Recognition of a nucleotidyltransferase domain by a helical minibinder

The target is a nucleotidyltransferase domain-containing protein from Pseudomonadota, and the sequence used here may be one domain of it. Its site combines a largely acidic surface with two patches of nonpolar side chains.

Target sequence: MTGMDLTPEQGATLQVLLRRFLPGVTVWAYGSRVKGTARPYSDLDLMVFTTPAQSSLVSELREALDESNLPFLVDVLVWDDLPASFHRNIEEKYAVVQEGNENQR

Starting binder, 75 residues: LEELLKLKEEWRKLFKKVDGAFHSLYKAVKAIPDEKTQDELFSEVLRADKAAYKGLWEMRQEIKAEIAKARAAMQ

Predicted complex (target, then binder):
């Protein structure tokens, strides 16, 4: 969980929820927490590389993040929902939060 | 306390509806054939999405704080 300006406890909470709801799915962080412009209560911006079949899991993850003790909003967007121009912006600066199993040989 | 727990449940129902509504909007925007129009509308929907989730998060913090106060008062 390096490069996201999170406490060890916040990083552990995030990892538990991601493993529970999106096991084996690539997840990136982007935005202010990766660019070094974050404040303590800045949103955490996550990008998930889910398929359409996994859309209910994403909804459940969002609910679980909102119920957690994280002191900031965790905003989750799905990569395939974004226009190509936004893909390029995110690819300029991101951190890997979870590596997908199929992508990690 | 019971009333606050009911409010928390209504918050969760609202959260799910908002999530579904924005998902539908992203799909509709993605279907727009004109790339410039698609990008402009995506930016507007994203701004609305972030504002809505920020408001929902702030409401959750208020509900959590009131539940904590109510539980402390029940000592």
């Amino acid at each position: 969980m390096t490069g996201m300006d999170l406490t060890p406890e916040q990083g552990a909470t995030l990892q538990v929820l991601l493993r529970r709801f999106l096991p084996g799915v690539t997840v990136w962080a982007y935005g202010s927490r990766v660019k070094g412009t974050a404040r303590p209560y800045s949103d955490l911006d996550l990008m998930v590389f889910t398929t359409p079949a996994q859309s209910s899991l994403v909804s459940e993850l969002r609910e679980a993040l909102d119920e957690s003790n994280l002191p900031f909003l965790v905003d989750v967007l799905v990569w395939d929902d974004l226009p190509a121009s936004f893909h390029r912006n995110i690819e300029e600066k991101y951190a890997v939060v979870q590596e997908g199993n199929e992508n990690q040989r | 306390l019971e009333e606050l727990l009911k409010l928390k449940e209504e918050w969760r129902k609202l959260f799910k509806k908002v999530d579904g509504a924005f998902h539908s909007l992203y799909k509709a925007v993605k279907a727009i054939p004109d790339e410039k129009t698609q990008d402009e509308l995506f930016s507007e929907v994203l701004r609305a999405d972030k504002a809505a989730y920020k408001g929902l998060w702030e409401m959750r913090q208020e509900i959590k704080a009131e539940i904590a106060k109510a539980r402390a008062a029940m000592q």

On the target, a helix presents S59, R62, E63, D66 and E67, while D43, D45 and D75 form an acidic cluster. P71, F72 and L73 make one nonpolar patch, and L77, L82, P83 and F86 the other. The binder meets this surface with two helices.

All structures here are predicted, and every binding outcome is computed from them rather than measured. Each variant is built on, and compared with, the best design so far, called the reference. Substitutions always refer to the binder.

1. D19G leaves computed binding about level with the starting design. In the binder's first helix, D19 hydrogen-bonds to target S59 and forms a salt bridge with target R62. Glycine can do neither, though its placement is uncertain. These polar contacts appear dispensable, and the reference stays.

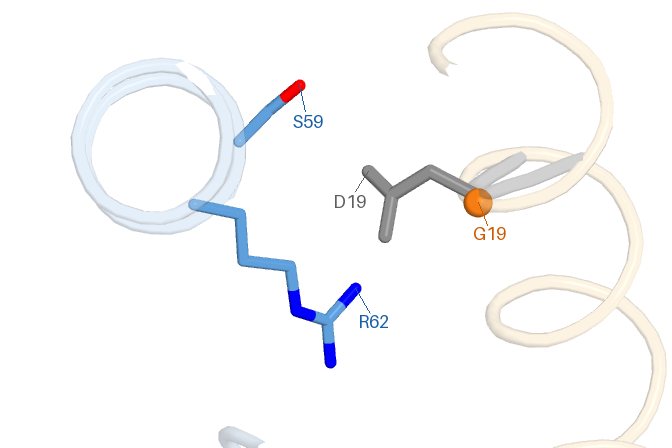
D19G beside target S59 and R62, with the old side chain in gray, the new one in orange and target residues in blue. Here and below, any dashes link polar atoms that lie close in one sampled model; the description keeps to bonds found in a majority of the models.

2. With K30N+W57I, computed binding goes down. Binder K30 reaches the backbone of target D80 and L82, while W57, in the second helix, rests on target P71, F72 and L73. Neither replacement is placed reliably. Asparagine has less reach and isoleucine less surface, so either could account for the loss.

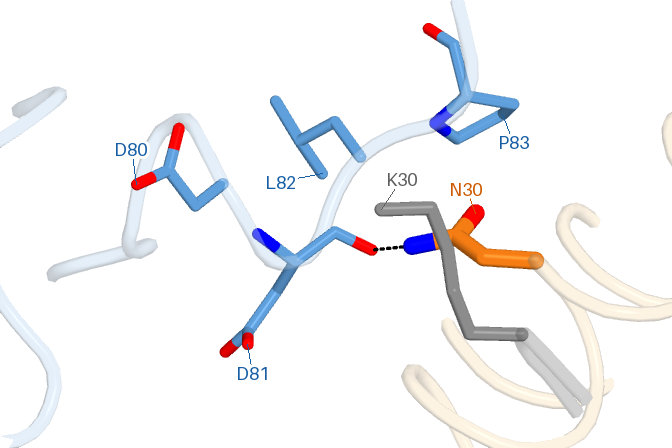
K30N with target D80, D81, L82 and P83.

3. R12H+W57M scores below the reference. Binder R12 pairs with target E63, a role that shorter, mostly neutral histidine would fill poorly, and methionine lacks the broad ring that W57 lays against the P71 patch of the target. The new geometry is uncertain, and the two effects cannot be separated.

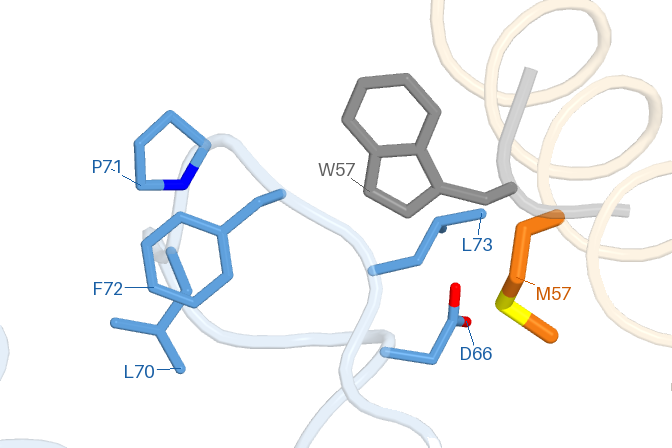
W57M with target D66, L70, P71, F72 and L73.

4. R60G makes little difference to computed binding and is not kept. Binder R60 lies against target D66 and forms a salt bridge with it, whereas glycine has no lasting contact. The ion pair may gain little on balance, since both partners must shed water to form it.

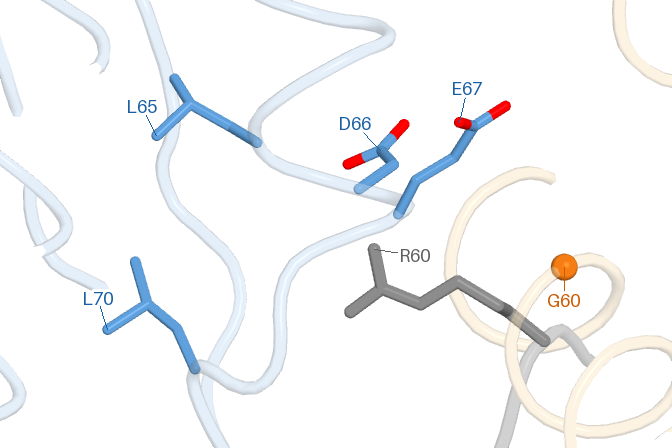
R60G with target L65, D66, E67 and L70.

5. K50M sends computed binding down. From the second helix, binder K50 bridges target D45 and D75. Methionine is similar in length but uncharged, and its position is poorly defined. Because the substitution stands alone, it suggests that these neighbouring carboxylates need a positive partner.

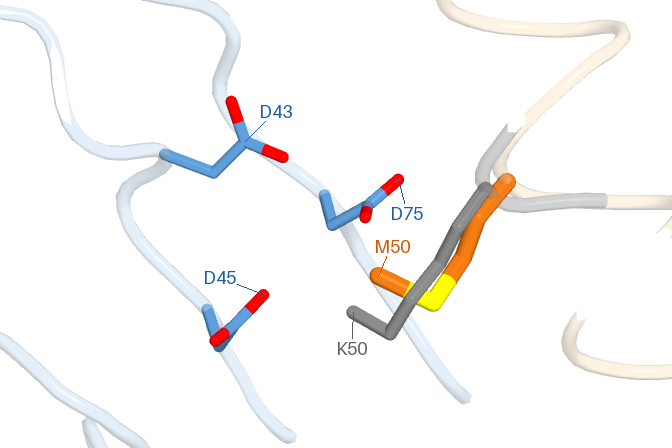
K50M with target D43, D45 and D75.

6. D39A+F42W scores below the reference. Binder D39 hydrogen-bonds to target S85, and F42 fits against target L82, P83 and F86. Alanine gives up the hydrogen bond, and tryptophan may be too bulky for the patch. With neither placed dependably, the cause remains open.

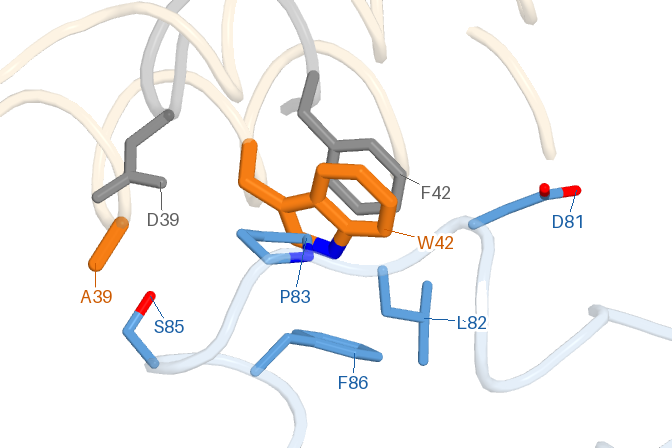
F42W and D39A with target D81, L82, P83, S85 and F86.

7. For K16F+W57F, computed binding holds roughly steady, and the reference stays. Binder K16 loses the charge that pairs it with target E63, while position 57 keeps an aromatic ring. The pose is uncertain, but comparison with variants 2 and 3 hints that a flat ring suits the target's P71, F72 and L73.

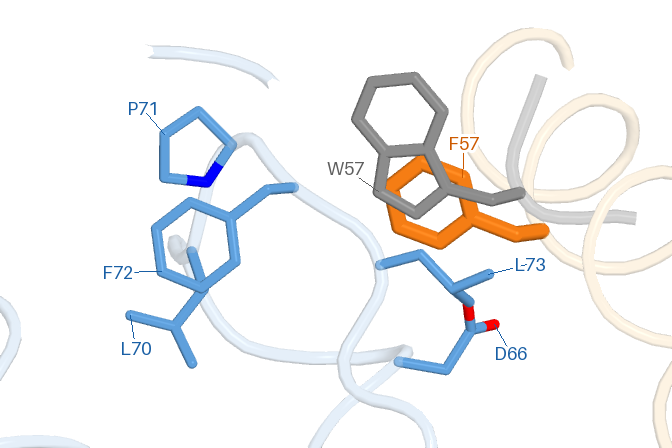
W57F with target D66, L70, P71, F72 and L73.

8. K16H+E62Q scores about the same as the reference and is set aside. Binder H16 replaces the salt bridge to target E63 with a hydrogen bond. Binder position 62 makes no persistent contact as either glutamate or glutamine. Again, a full positive charge at 16 seems unnecessary.

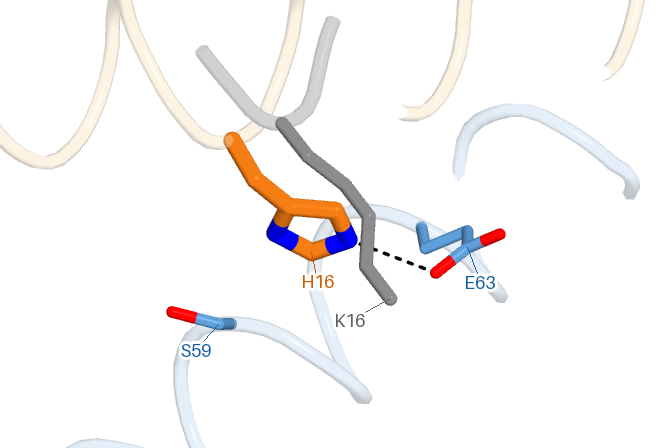
K16H with target S59 and E63.

9. With K54R, computed binding goes up. Arginine keeps the salt bridge that binder K54 makes with target D43 and adds packing against target L73. Its longer side chain and flat guanidinium group plausibly let it serve an acidic and a nonpolar neighbour at once. This variant becomes the reference.

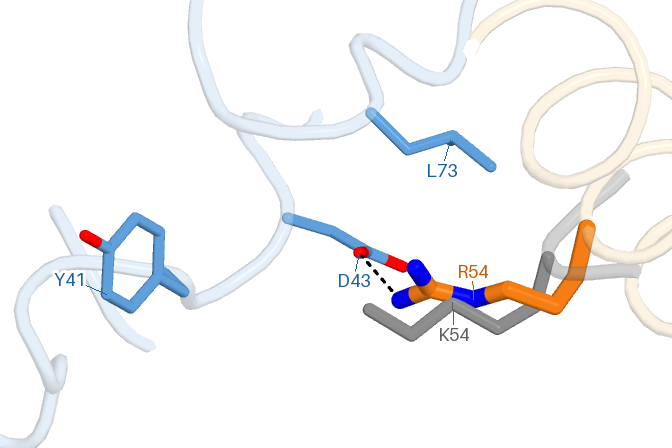
K54R with target Y41, D43 and L73.

10. K16P+S43T leaves computed binding essentially unchanged and is not carried forward. Binder P16 gives up the salt bridge to target E63 and only grazes target S59, while binder position 43 loses a faint touch on target F86. Elsewhere, binder F15 gains packing on target D66 and binder Y53 loses it on target L73. Proline usually strains a helix, but no net penalty shows.

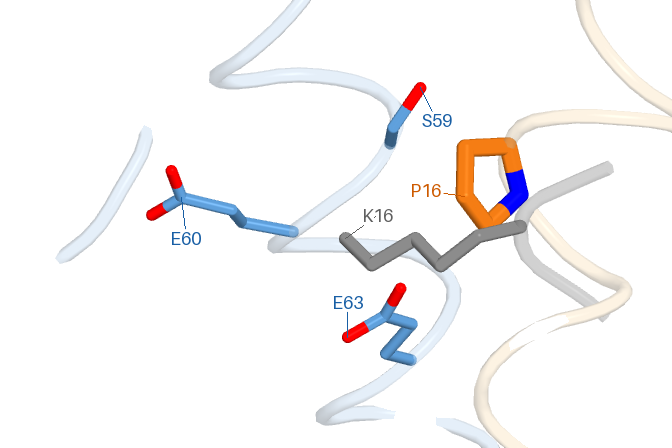
K16P with target S59, E60 and E63.

11. F15L+K64R scores level with the reference, which stays. Binder F15 lies on target R62 and E63, whereas leucine only brushes target D66. Binder R64 extends the lysine's hydrogen bond with the backbone of target S68 to the backbones of D66 and E67, and leans on E67. A loss and a gain may cancel, or both may be minor.

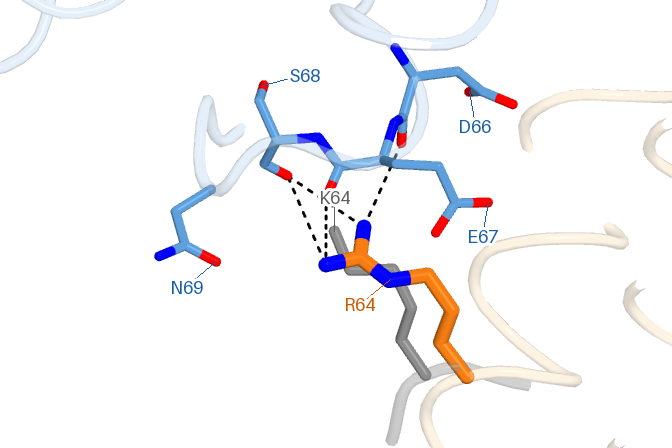
K64R with target D66, E67, S68 and N69.

12. Under F42Y+R54H, computed binding goes down sharply. Tyrosine adds a hydroxyl to the binder ring that sits on target L82, P83 and F86. Histidine lacks the reach and dependable charge with which binder R54 engages target L73 and D43. Neither new residue has a reliable pose, and either could be responsible.

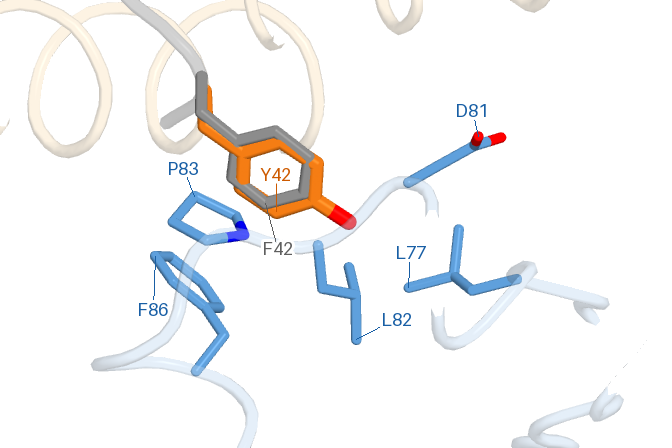
F42Y with target L77, D81, L82, P83 and F86.

13. H23K+Y53R scores far above the reference and replaces it. Binder H23 scarcely meets target D81, but lysine forms a salt bridge with it. Binder Y53 hydrogen-bonds to the backbone of target R62 and V74 and packs against L73 and D75; arginine instead lies against target R62, close to a like charge. The new salt bridge is the more obvious benefit, although the contacts do not explain so large a gain.

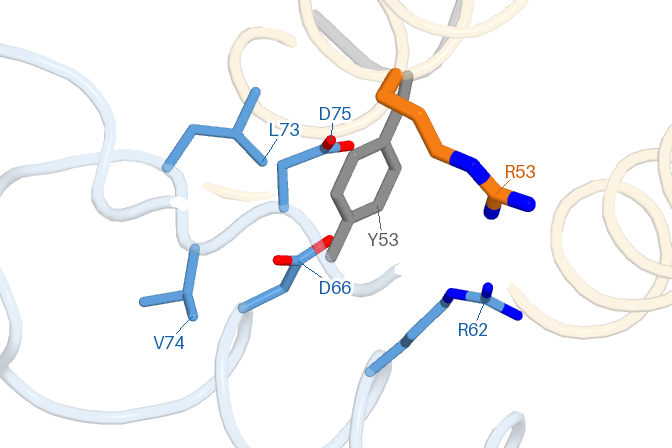
Y53R with target R62, D66, L73, V74 and D75.

14. K50R+R60L takes computed binding up again, and both substitutions are kept. Binder R50 retains the bridges to target D45 and D75 and adds a hydrogen bond to target Y30. Binder L60 trades a salt bridge, here with target E67, for packing on D66 and E67. Either change may help. The gain comes despite loss of the bridge between binder K23 and target D81.

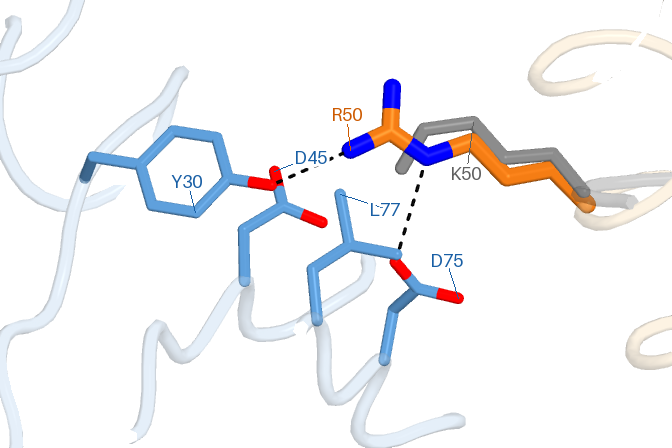
K50R with target Y30, D45, D75 and L77.

15. D19V+R50V scores far below the reference. Binder V19 loses the polar contacts with target S59 and R62. Short, neutral V50 loses those with target Y30, D45 and D75, keeping only glancing contact with the acidic cluster. Binder Y26 and K30 also lose packing on target D81 and L82, respectively. Variants 1 and 5 point to position 50 as the likelier cause, though valine at 19 may contribute.

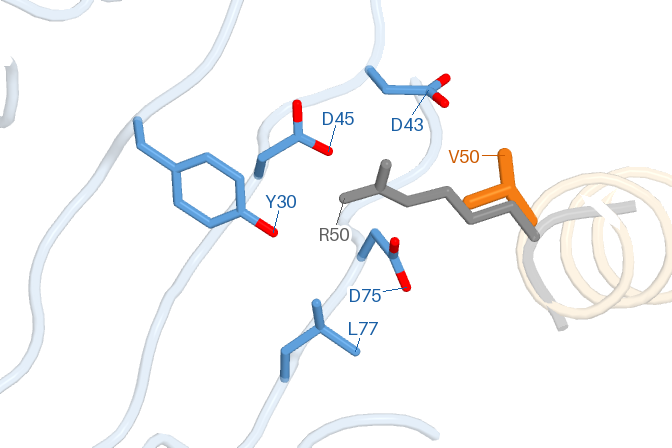
R50V with target Y30, D43, D45, D75 and L77.

16. With F42Y+R54Q, computed binding goes down steeply. Binder Y42 still packs against target L82, P83 and F86, but Q54 has no salt bridge and hardly reaches target D43 or L73. That implicates the loss of arginine. However, variant 12 shares F42Y, so a cost for placing a hydroxyl on this nonpolar patch cannot be excluded.

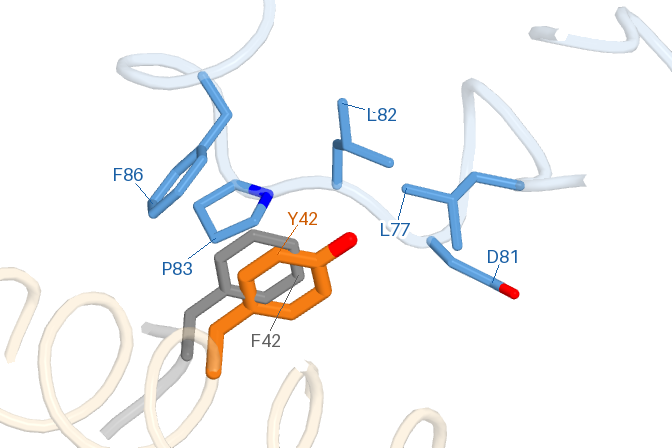
F42Y with target L77, D81, L82, P83 and F86.

17. F15L+K16L scores above the reference and takes its place. Binder L15 keeps contact with target E63 but leaves R62, and L16 lightly touches target S59 where lysine by now has no stable partner. Binder W11 gains packing on target E63 and D66, and binder K30 on target D81. F15L brings no net gain in variant 11, so the benefit may depend on L16 or on the changed background letting the first helix settle differently.

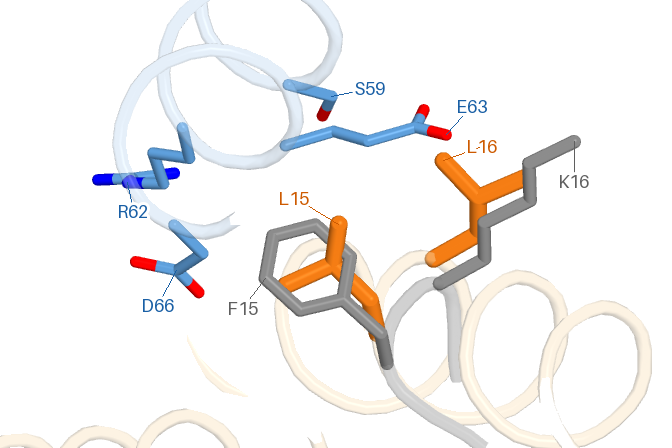
F15L and K16L with target S59, R62, E63 and D66.

18. D39Q+R53E barely moves computed binding and is not adopted. Binder Q39 loses the hydrogen bond to target S85, and binder K30 loses one to the backbone of target L82. Glutamate at 53 removes the like-charge pairing but only skims target R62, L73 and D75. Relief of repulsion may offset the losses, or all these effects may be small.

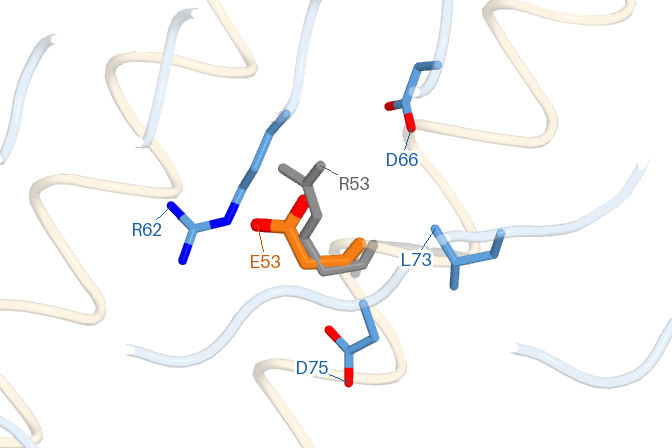
R53E with target R62, D66, L73 and D75.

19. E35I+R53G scores on a par with the reference, which is retained. Binder position 35 loses a marginal contact with target R88, and G53 leaves target R62, only brushing L73. Arginine at 53 thus seems to contribute little, suggesting that the gain in variant 13 comes from K23 or from removing the tyrosine.

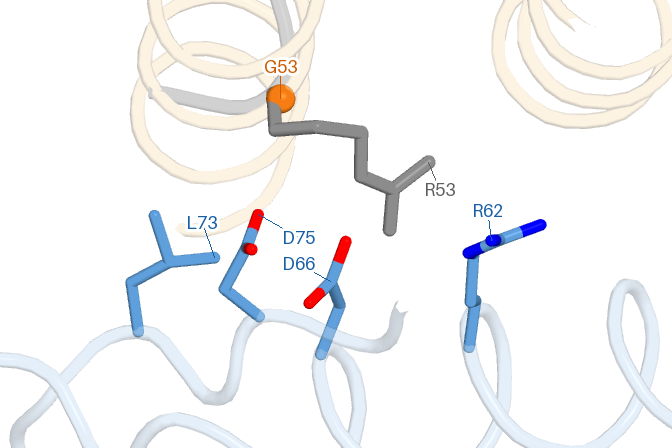
R53G with target R62, D66, L73 and D75.

The best design overall is variant 17, which carries F15L+K16L+H23K+K50R+Y53R+K54R+R60L. Its computed binding is far above that of the start, and its interface is predicted with confidence. In this model binder K23 again pairs with target D81, while binder R50 holds target Y30 and D75.

Final binder: LEELLKLKEEWRKLLLKVDGAFKSLYKAVKAIPDEKTQDELFSEVLRADRAARRGLWEMLQEIKAEIAKARAAMQ

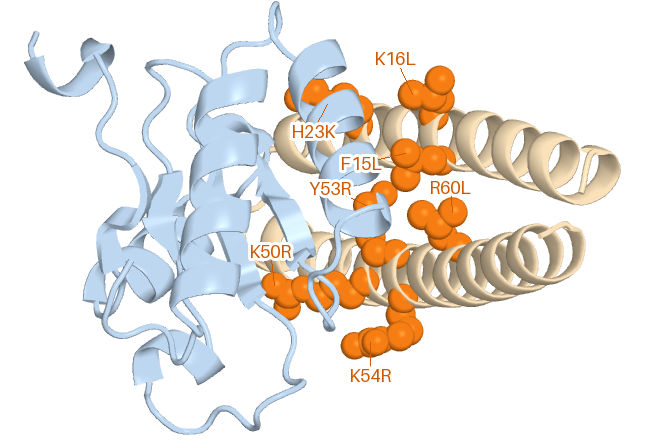
The whole final complex, with the target in pale blue, the binder in pale orange and the side chains that differ from the start as orange spheres.

The predictions favor, above all, long positive side chains facing the target's acidic cluster. Binder position 50 needs a cation near target D45 and D75, with arginine also reaching Y30, and arginine outperforms lysine at 54, beside target D43. Lysine at 23, opposite target D81, belongs to a strongly favored pair of substitutions.

On the nonpolar patches, the favored designs keep phenylalanine at binder position 42 against target L82, P83 and F86, leucine at 46 against L77 and F86, and an aromatic ring at 57 against P71, F72 and L73. They also keep binder K30 beside the backbone of target D80 and L82. This evidence is weaker, since 46 is never varied and the others change only in pairs.

Along the target helix, the predictions tolerate losing the charge at binder positions 16, 19 and 60, and leucines at 15, 16 and 60 appear in improved designs. Position 53 accepts arginine, glutamate or glycine. What the predictions disfavor most clearly is a neutral residue at 50, followed by combinations that remove the charge at 54, enlarge the ring at 42 or give up the aromatic side chain at 57.